Changing a nanobody against an archaeal MIP18 family-like protein

The target is a MIP18 family-like domain-containing protein from unclassified Euryarchaeota, possibly just one domain of it: MSRKKVSVQRRLASLIQKWEDPHGVPLTDMIQKLDIDDDARVHIGIQPSRPHCACCLFDLESLQNRIRETKGVLSVQITVFGVPDAERWTRALSN

The starting binder is a nanobody of 123 residues: QVQLQESGGGLVQPGGSLRLSCAASGFTFSDFAMNWVRQAPGEGREWVSSISGDGGSTYYADSVKGRFTIARDNVKNTLYLLMDSLKSDDTAVYYCARNIFTGSPDFPFATSWGQGTQVTVSS

The two are predicted to dock like this:
Amino acid sequence: MSRKKVSVQRRLASLIQKWEDPHGVPLTDMIQKLDIDDDARVHIGIQPSRPHCACCLFDLESLQNRIRETKGVLSVQITVFGVPDAERWTRALSN
Amino acid sequence: QVQLQESGGGLVQPGGSLRLSCAASGFTFSDFAMNWVRQAPGEGREWVSSISGDGGSTYYADSVKGRFTIARDNVKNTLYLLMDSLKSDDTAVYYCARNIFTGSPDFPFATSWGQGTQVTVSS
Repeated sequence: MSRKKVSVQRRLASLIQKWEDPHGVPLTDMIQKLDIDDDARVHIGIQPSRPHCACCLFDLESLQNRIRETKGVLSVQITVFGVPDAERWTRALSN
Repeated sequence: QVQLQESGGGLVQPGGSLRLSCAASGFTFSDFAMNWVRQAPGEGREWVSSISGDGGSTYYADSVKGRFTIARDNVKNTLYLLMDSLKSDDTAVYYCARNIFTGSPDFPFATSWGQGTQVTVSS
């Protein structure tokens, strides 16, 4: 693994370990997938704590922006799992 | 939700053996590397061992190499720590921890934790 990738992983781990959704659920308990490739493209799969929750979607948008702003990250994509209309949530988060 | 539950701790004499278990649910167990981390009274947490998602790669802290064995059963979604030749310095609460990253990360980034199981080694 490149040293750039390890540095990005360290920064992301620090960010993610402190993040909670609007209902107080730690983000670490919601992660179903988290990959970083050698170009620092970040792919994260999240099962939201509640279905049909607009505040949860806004929180994921905020998370995506914060990850995108993290030093060394080339891009970020959040994929939503395990809720009704997960594909629509994922499209809303795609830029 | 990620859930981890440790068990198998207890009181053991120096030189003794113990097997810890960690039951995992709420995620695809085989996709994640897993860790054992321990904490002695009044101390910070100390990384003990890690195992890759498929079980093909294992890693140990120098303090436990040759005495501890990490293993996993991806059918039963269970992580194990087999501890042999136990010493008083091994006394701690032992935590099962999941890595945050899928795949085979070079470093253990443990972020989801169980509640711990106490191991006490005394004569």

The site on the target combines helical residues, including Gln9, Arg10, Ala13 and Gln17, with a strand running from Gln32 to Ile36. The nanobody's CDR3 loop spans both: its Ile100, Phe101 and Phe109 supply nonpolar packing, and its Thr102 hydrogen-bonds to the strand. From CDR1, binder Phe32 rests against target Gln32. Numbering is sequential along each chain and follows no antibody scheme.

Every structure here, and every gain, loss or tie, is computed rather than measured. Each design is made from, and compared with, the best so far, called the incumbent.

What does Phe101His do in the binder's CDR3? The modelled interaction gets weaker. Phenylalanine lies against target Gln9, Leu34 and Ile36, whereas the histidine design cannot be placed reliably. A smaller, more polar ring probably suits this largely greasy patch less well.

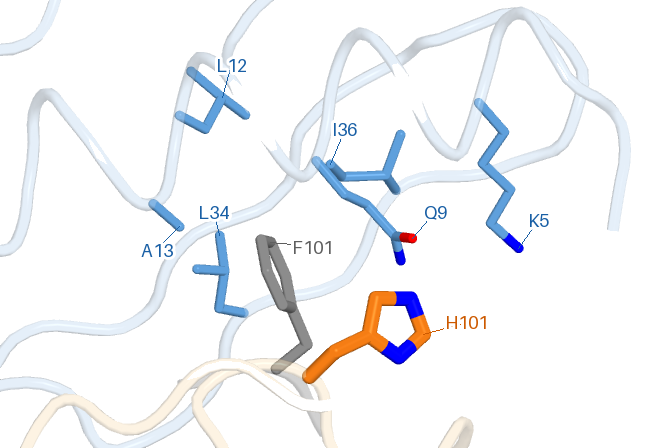
Phe101His laid onto the incumbent's pose, with the old side chain gray, the new one orange and target residues, including Gln9, Leu34 and Ile36, blue. Each close-up shows one of several predicted models, with close polar atoms joined by dashes; the text goes by what most predictions agree on, which may be fewer bonds.

How does Ala110Leu fare, further along the loop? Computed binding goes up, and this design becomes the incumbent. Either residue hydrogen-bonds to target Gln17 through its backbone. Leucine adds nonpolar bulk but finds no new partner, so the contacts leave the gain unexplained.

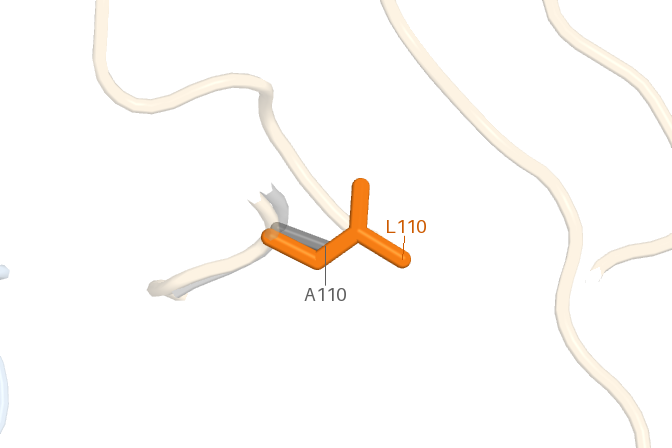
Ala110Leu, with no target residue near enough to draw.

What about Ile100Leu + Pro105Val, both in CDR3? Predicted affinity increases, and both changes are carried forward. In the incumbent, Ile100 touches target Ile16, Ile31 and Leu34; leucine trades Ile31 for Ala13. Position 105 has no lasting target contact before or after. Elsewhere, binder Asp106 leaves target Met1, and binder Thr111 leaves target Gln17. Leucine's branching may fit better, or removing proline may relax the loop, but neither change is tested alone.

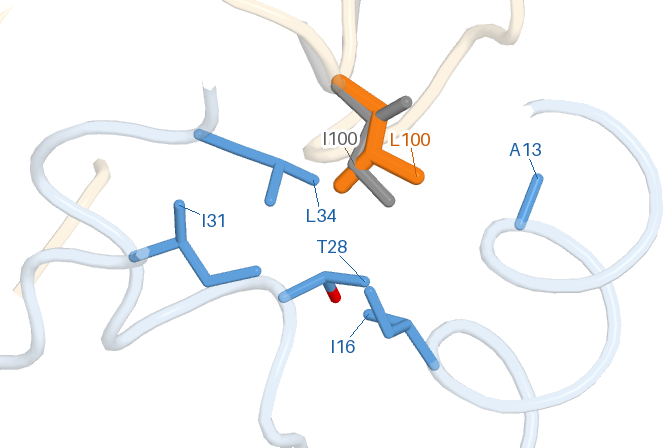
Ile100Leu among target Ala13, Ile16, Thr28, Ile31 and Leu34.

What happens with Thr102Tyr? The design is predicted to bind far worse. Thr102 hydrogen-bonds to the backbone of target Leu34 through both its own backbone and its side chain. Tyrosine keeps no stable contact, although binder Arg98 gains a hydrogen bond to the backbone of target Thr28. Threonine holds its hydroxyl close to the main chain, a geometry that a long aromatic side chain probably cannot reproduce.

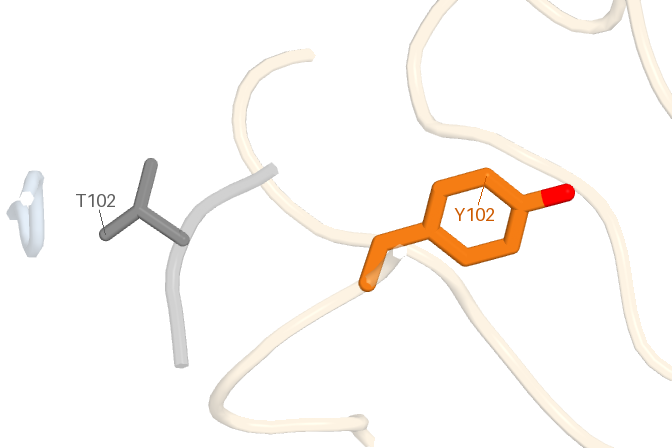
Thr102Tyr, with the old binder laid onto the new pose and no target residue close enough to show.

And Thr111Leu, near the end of CDR3? Computed binding goes down. Threonine sits against target Thr28, and leucine reaches both Thr28 and Gln17, but neighboring binder Leu110 loses its backbone hydrogen bond to Gln17. The extra packing may not repay that loss.

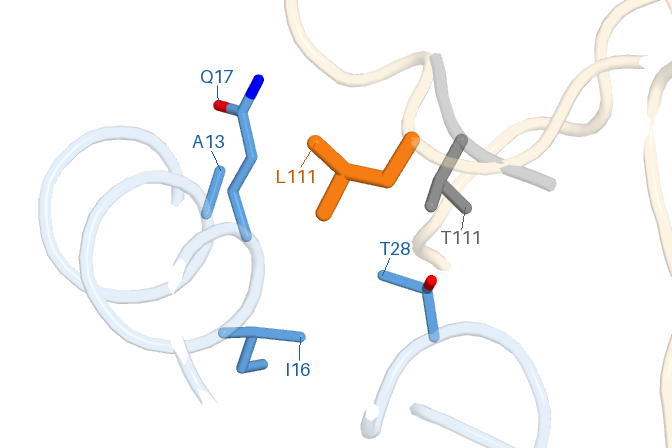
Thr111Leu beside target Ala13, Ile16, Gln17 and Thr28.

Where does Phe101Ser lead? Predicted affinity decreases sharply. The incumbent's ring covers target Gln9, Leu12, Leu34 and Ile36, while the serine design has no dependable pose. Serine is likely too small and polar for that surface.

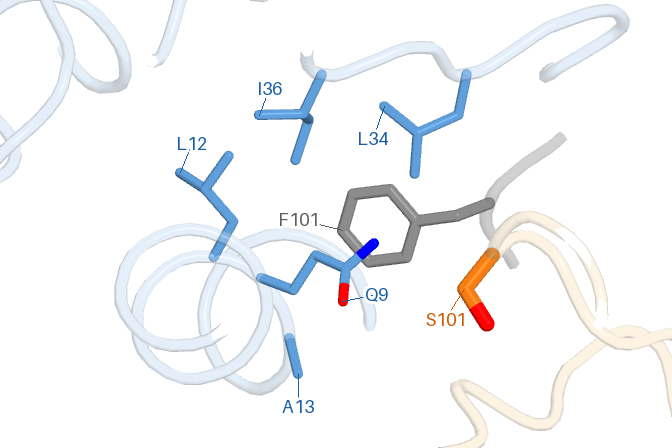
Phe101Ser with target Gln9, Leu12, Ala13, Leu34 and Ile36.

How about Phe101Thr? The modelled interaction gets much weaker, and the binder's placement is again uncertain. Threonine has a methyl group that serine lacks, but this seems a poor substitute for a ring lying across the target's leucines and isoleucine.

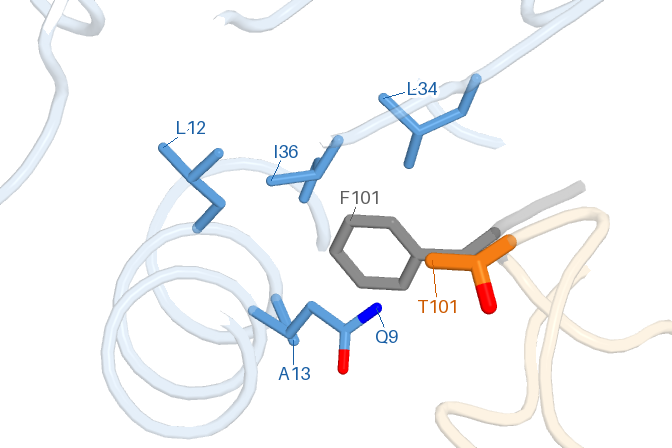
Phe101Thr with target Gln9, Leu12, Ala13, Leu34 and Ile36.

What comes of Pro108Asn, also in CDR3? The design is predicted to bind far better and takes over as incumbent. Neither residue touches the target consistently, so direct contacts do not explain the result. Replacing proline frees the backbone and restores an amide hydrogen, which might help the loop settle into a favorable shape.

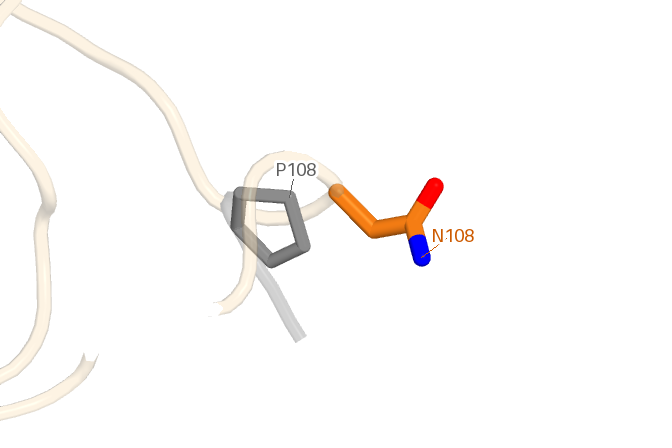
Pro108Asn, with no target residue within drawing distance.

What is the effect of Phe109His? Computed binding stays about level, and the incumbent keeps phenylalanine. That ring meets target Gln9, Arg10 and Ala13. Histidine retains Arg10 and Ala13, while binder Thr111 gains a hydrogen bond to target Thr28. This partly polar helix face appears to accept either ring.

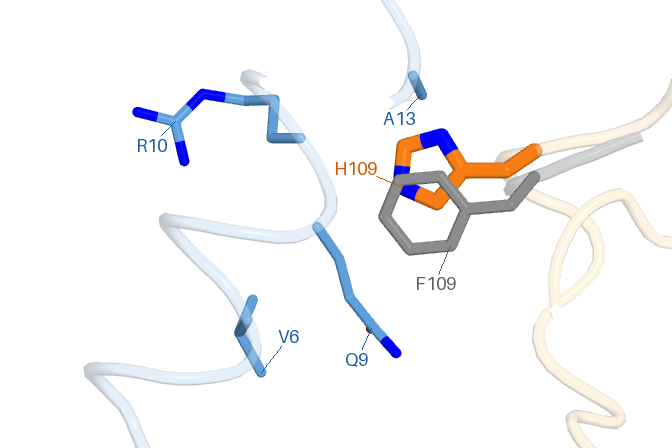
Phe109His against target Val6, Gln9, Arg10 and Ala13.

Over in CDR1, how does Phe32Tyr do? Predicted affinity decreases greatly. Packing against target Gln32 gives way to hydrogen bonds with the backbone of Gln32 and Leu34, and binder Thr111 gains one to target Thr28. These contacts alone do not account for the drop. One possibility is that taking the added hydroxyl out of water costs more than its new bonds return.

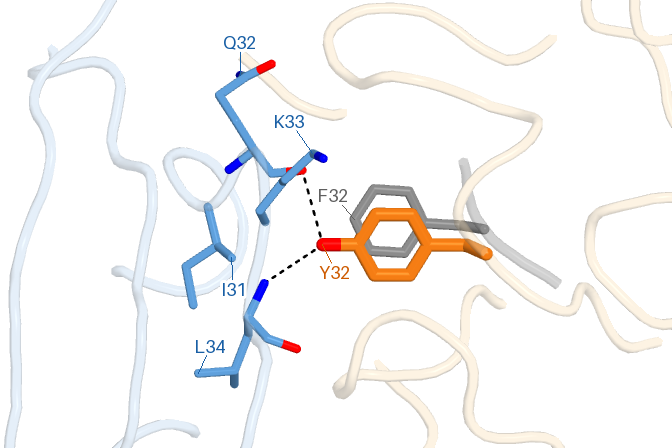
Phe32Tyr alongside target Ile31, Gln32, Lys33 and Leu34.

What does Phe101Leu bring? Computed binding goes down a long way. Leucine keeps target Gln9 and Leu34 but misses Ile36, and binder Thr102 loses its hydrogen bonds to Leu34. Binder Leu100 shifts from target Ala13 to Ile31, and new hydrogen bonds link binder Arg98 to target Thr28 and binder Asn108 to target Gln17. Being hydrophobic is apparently not enough here: the ring may also keep the loop aligned with the strand.

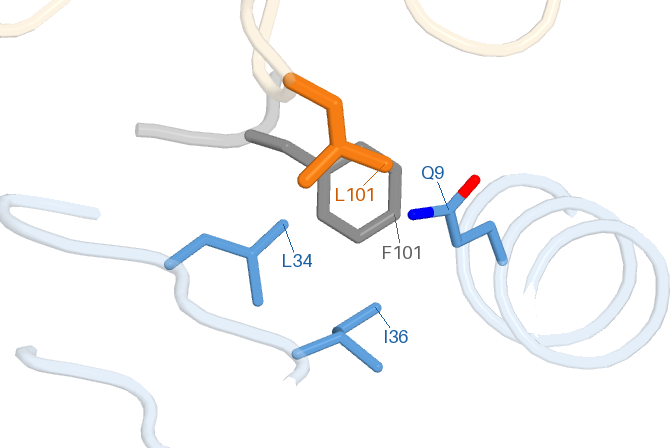
Phe101Leu next to target Gln9, Leu34 and Ile36.

How does Thr102Trp compare with the incumbent? The modelled interaction gets far weaker. The hydrogen bonds to target Leu34 vanish, and tryptophan only grazes target Met1. Binder Phe32, Arg98 and Phe101 pick up contacts with target Lys33, Thr28 and Leu12, respectively, without making up the difference. As with tyrosine, bulk probably prevents a close approach to the strand.

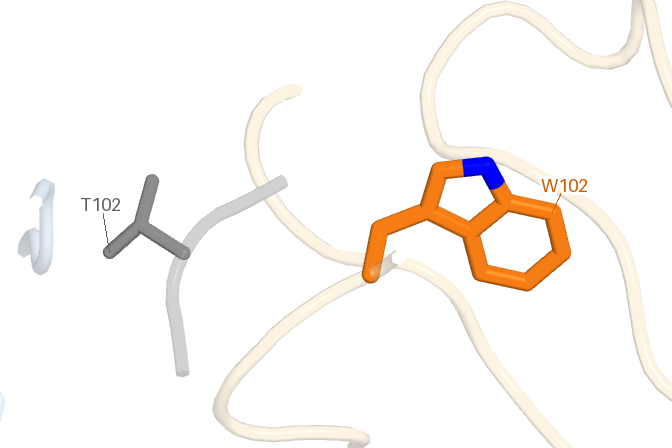
Thr102Trp, with the old binder laid onto the new pose and no target residue near enough to draw.

What does Phe101Ser do now that Asn108 is in place? It is predicted to bind much worse. The ring that touched target Gln9, Leu34 and Ile36 is gone, and no trustworthy pose emerges. The altered loop seems still to depend on it.

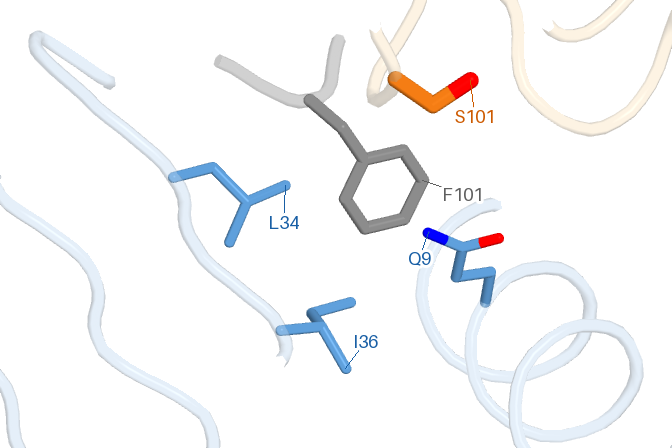
Phe101Ser with target Gln9, Leu34 and Ile36.

What follows from Phe32His + Phe109Met? Predicted affinity decreases steeply. His32 only brushes target Gln32 and Lys33, where phenylalanine packed against Gln32. Met109 keeps target Gln9 and Arg10 but loses Ala13. Elsewhere, binder Arg98, Phe101 and Thr102 add contacts with target Thr28, Leu12 and Asp35, respectively. Poorer packing at either changed position could be responsible, and this design cannot separate them.

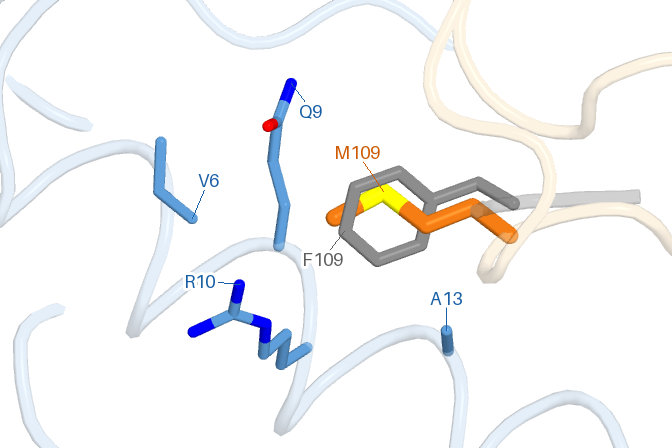
Phe109Met against target Val6, Gln9, Arg10 and Ala13.

And what of Phe101Trp? The modelled interaction is essentially unchanged, so the incumbent stays. Tryptophan preserves the contacts with target Gln9, Leu34 and Ile36 and extends to Leu12 and Asp35. The patch seems to have room for a larger aromatic group without rewarding it.

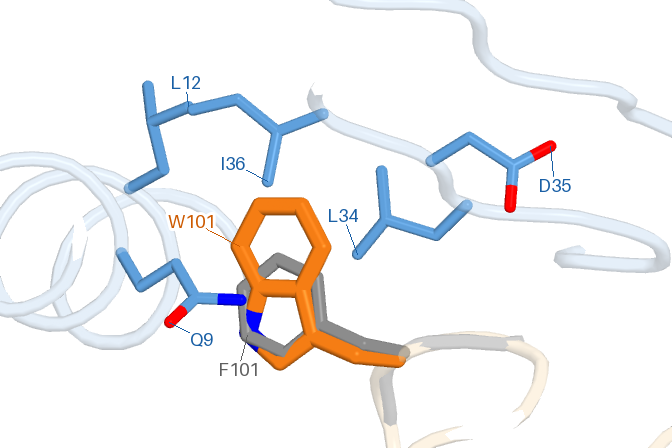
Phe101Trp with target Gln9, Leu12, Leu34, Asp35 and Ile36.

How does Phe101Thr fare alongside Asn108? Computed binding goes down sharply. Phenylalanine's seat on target Gln9, Leu34 and Ile36 gives way to an uncertain pose, again suggesting that a short polar side chain cannot fill its role.

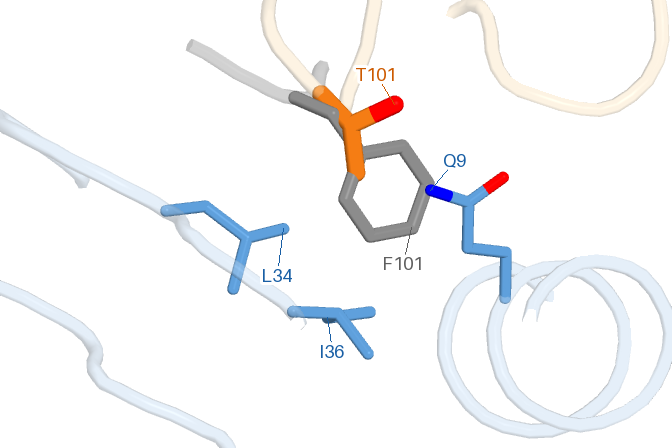
Phe101Thr with target Gln9, Leu34 and Ile36.

The best design overall carries Ile100Leu + Pro105Val + Pro108Asn + Ala110Leu. It is predicted to bind far better than the starting nanobody, and its interface is modelled with confidence.

Its sequence is: QVQLQESGGGLVQPGGSLRLSCAASGFTFSDFAMNWVRQAPGEGREWVSSISGDGGSTYYADSVKGRFTIARDNVKNTLYLLMDSLKSDDTAVYYCARNLFTGSVDFNFLTSWGQGTQVTVSS

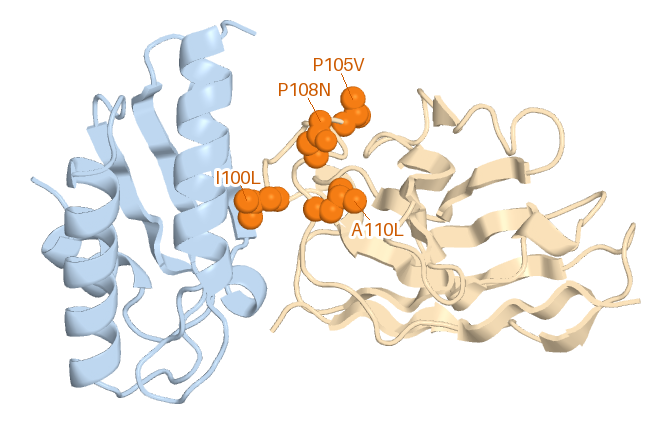
The whole final complex, with the target pale blue, the binder pale orange and the side chains that differ from the start as orange spheres.

What does this target want from a binder? The predictions favor a large aromatic side chain at binder position 101, phenylalanine or tryptophan, over target Gln9, Leu34 and Ile36. They favor threonine at 102, hydrogen-bonded to the target strand, along with phenylalanine at 32 and threonine at 111. Position 109, facing the helix, accepts phenylalanine or histidine.

The predictions also favor leucine at 110 and, strongly, asparagine in place of proline at 108, although neither adds a contact. Leu100 and Val105 are supported only as a pair. The choices to avoid, on the same computed evidence, are histidine, leucine or small polar residues at 101, bulky aromatics at 102, tyrosine at 32 and leucine at 111, even where they bring new contacts.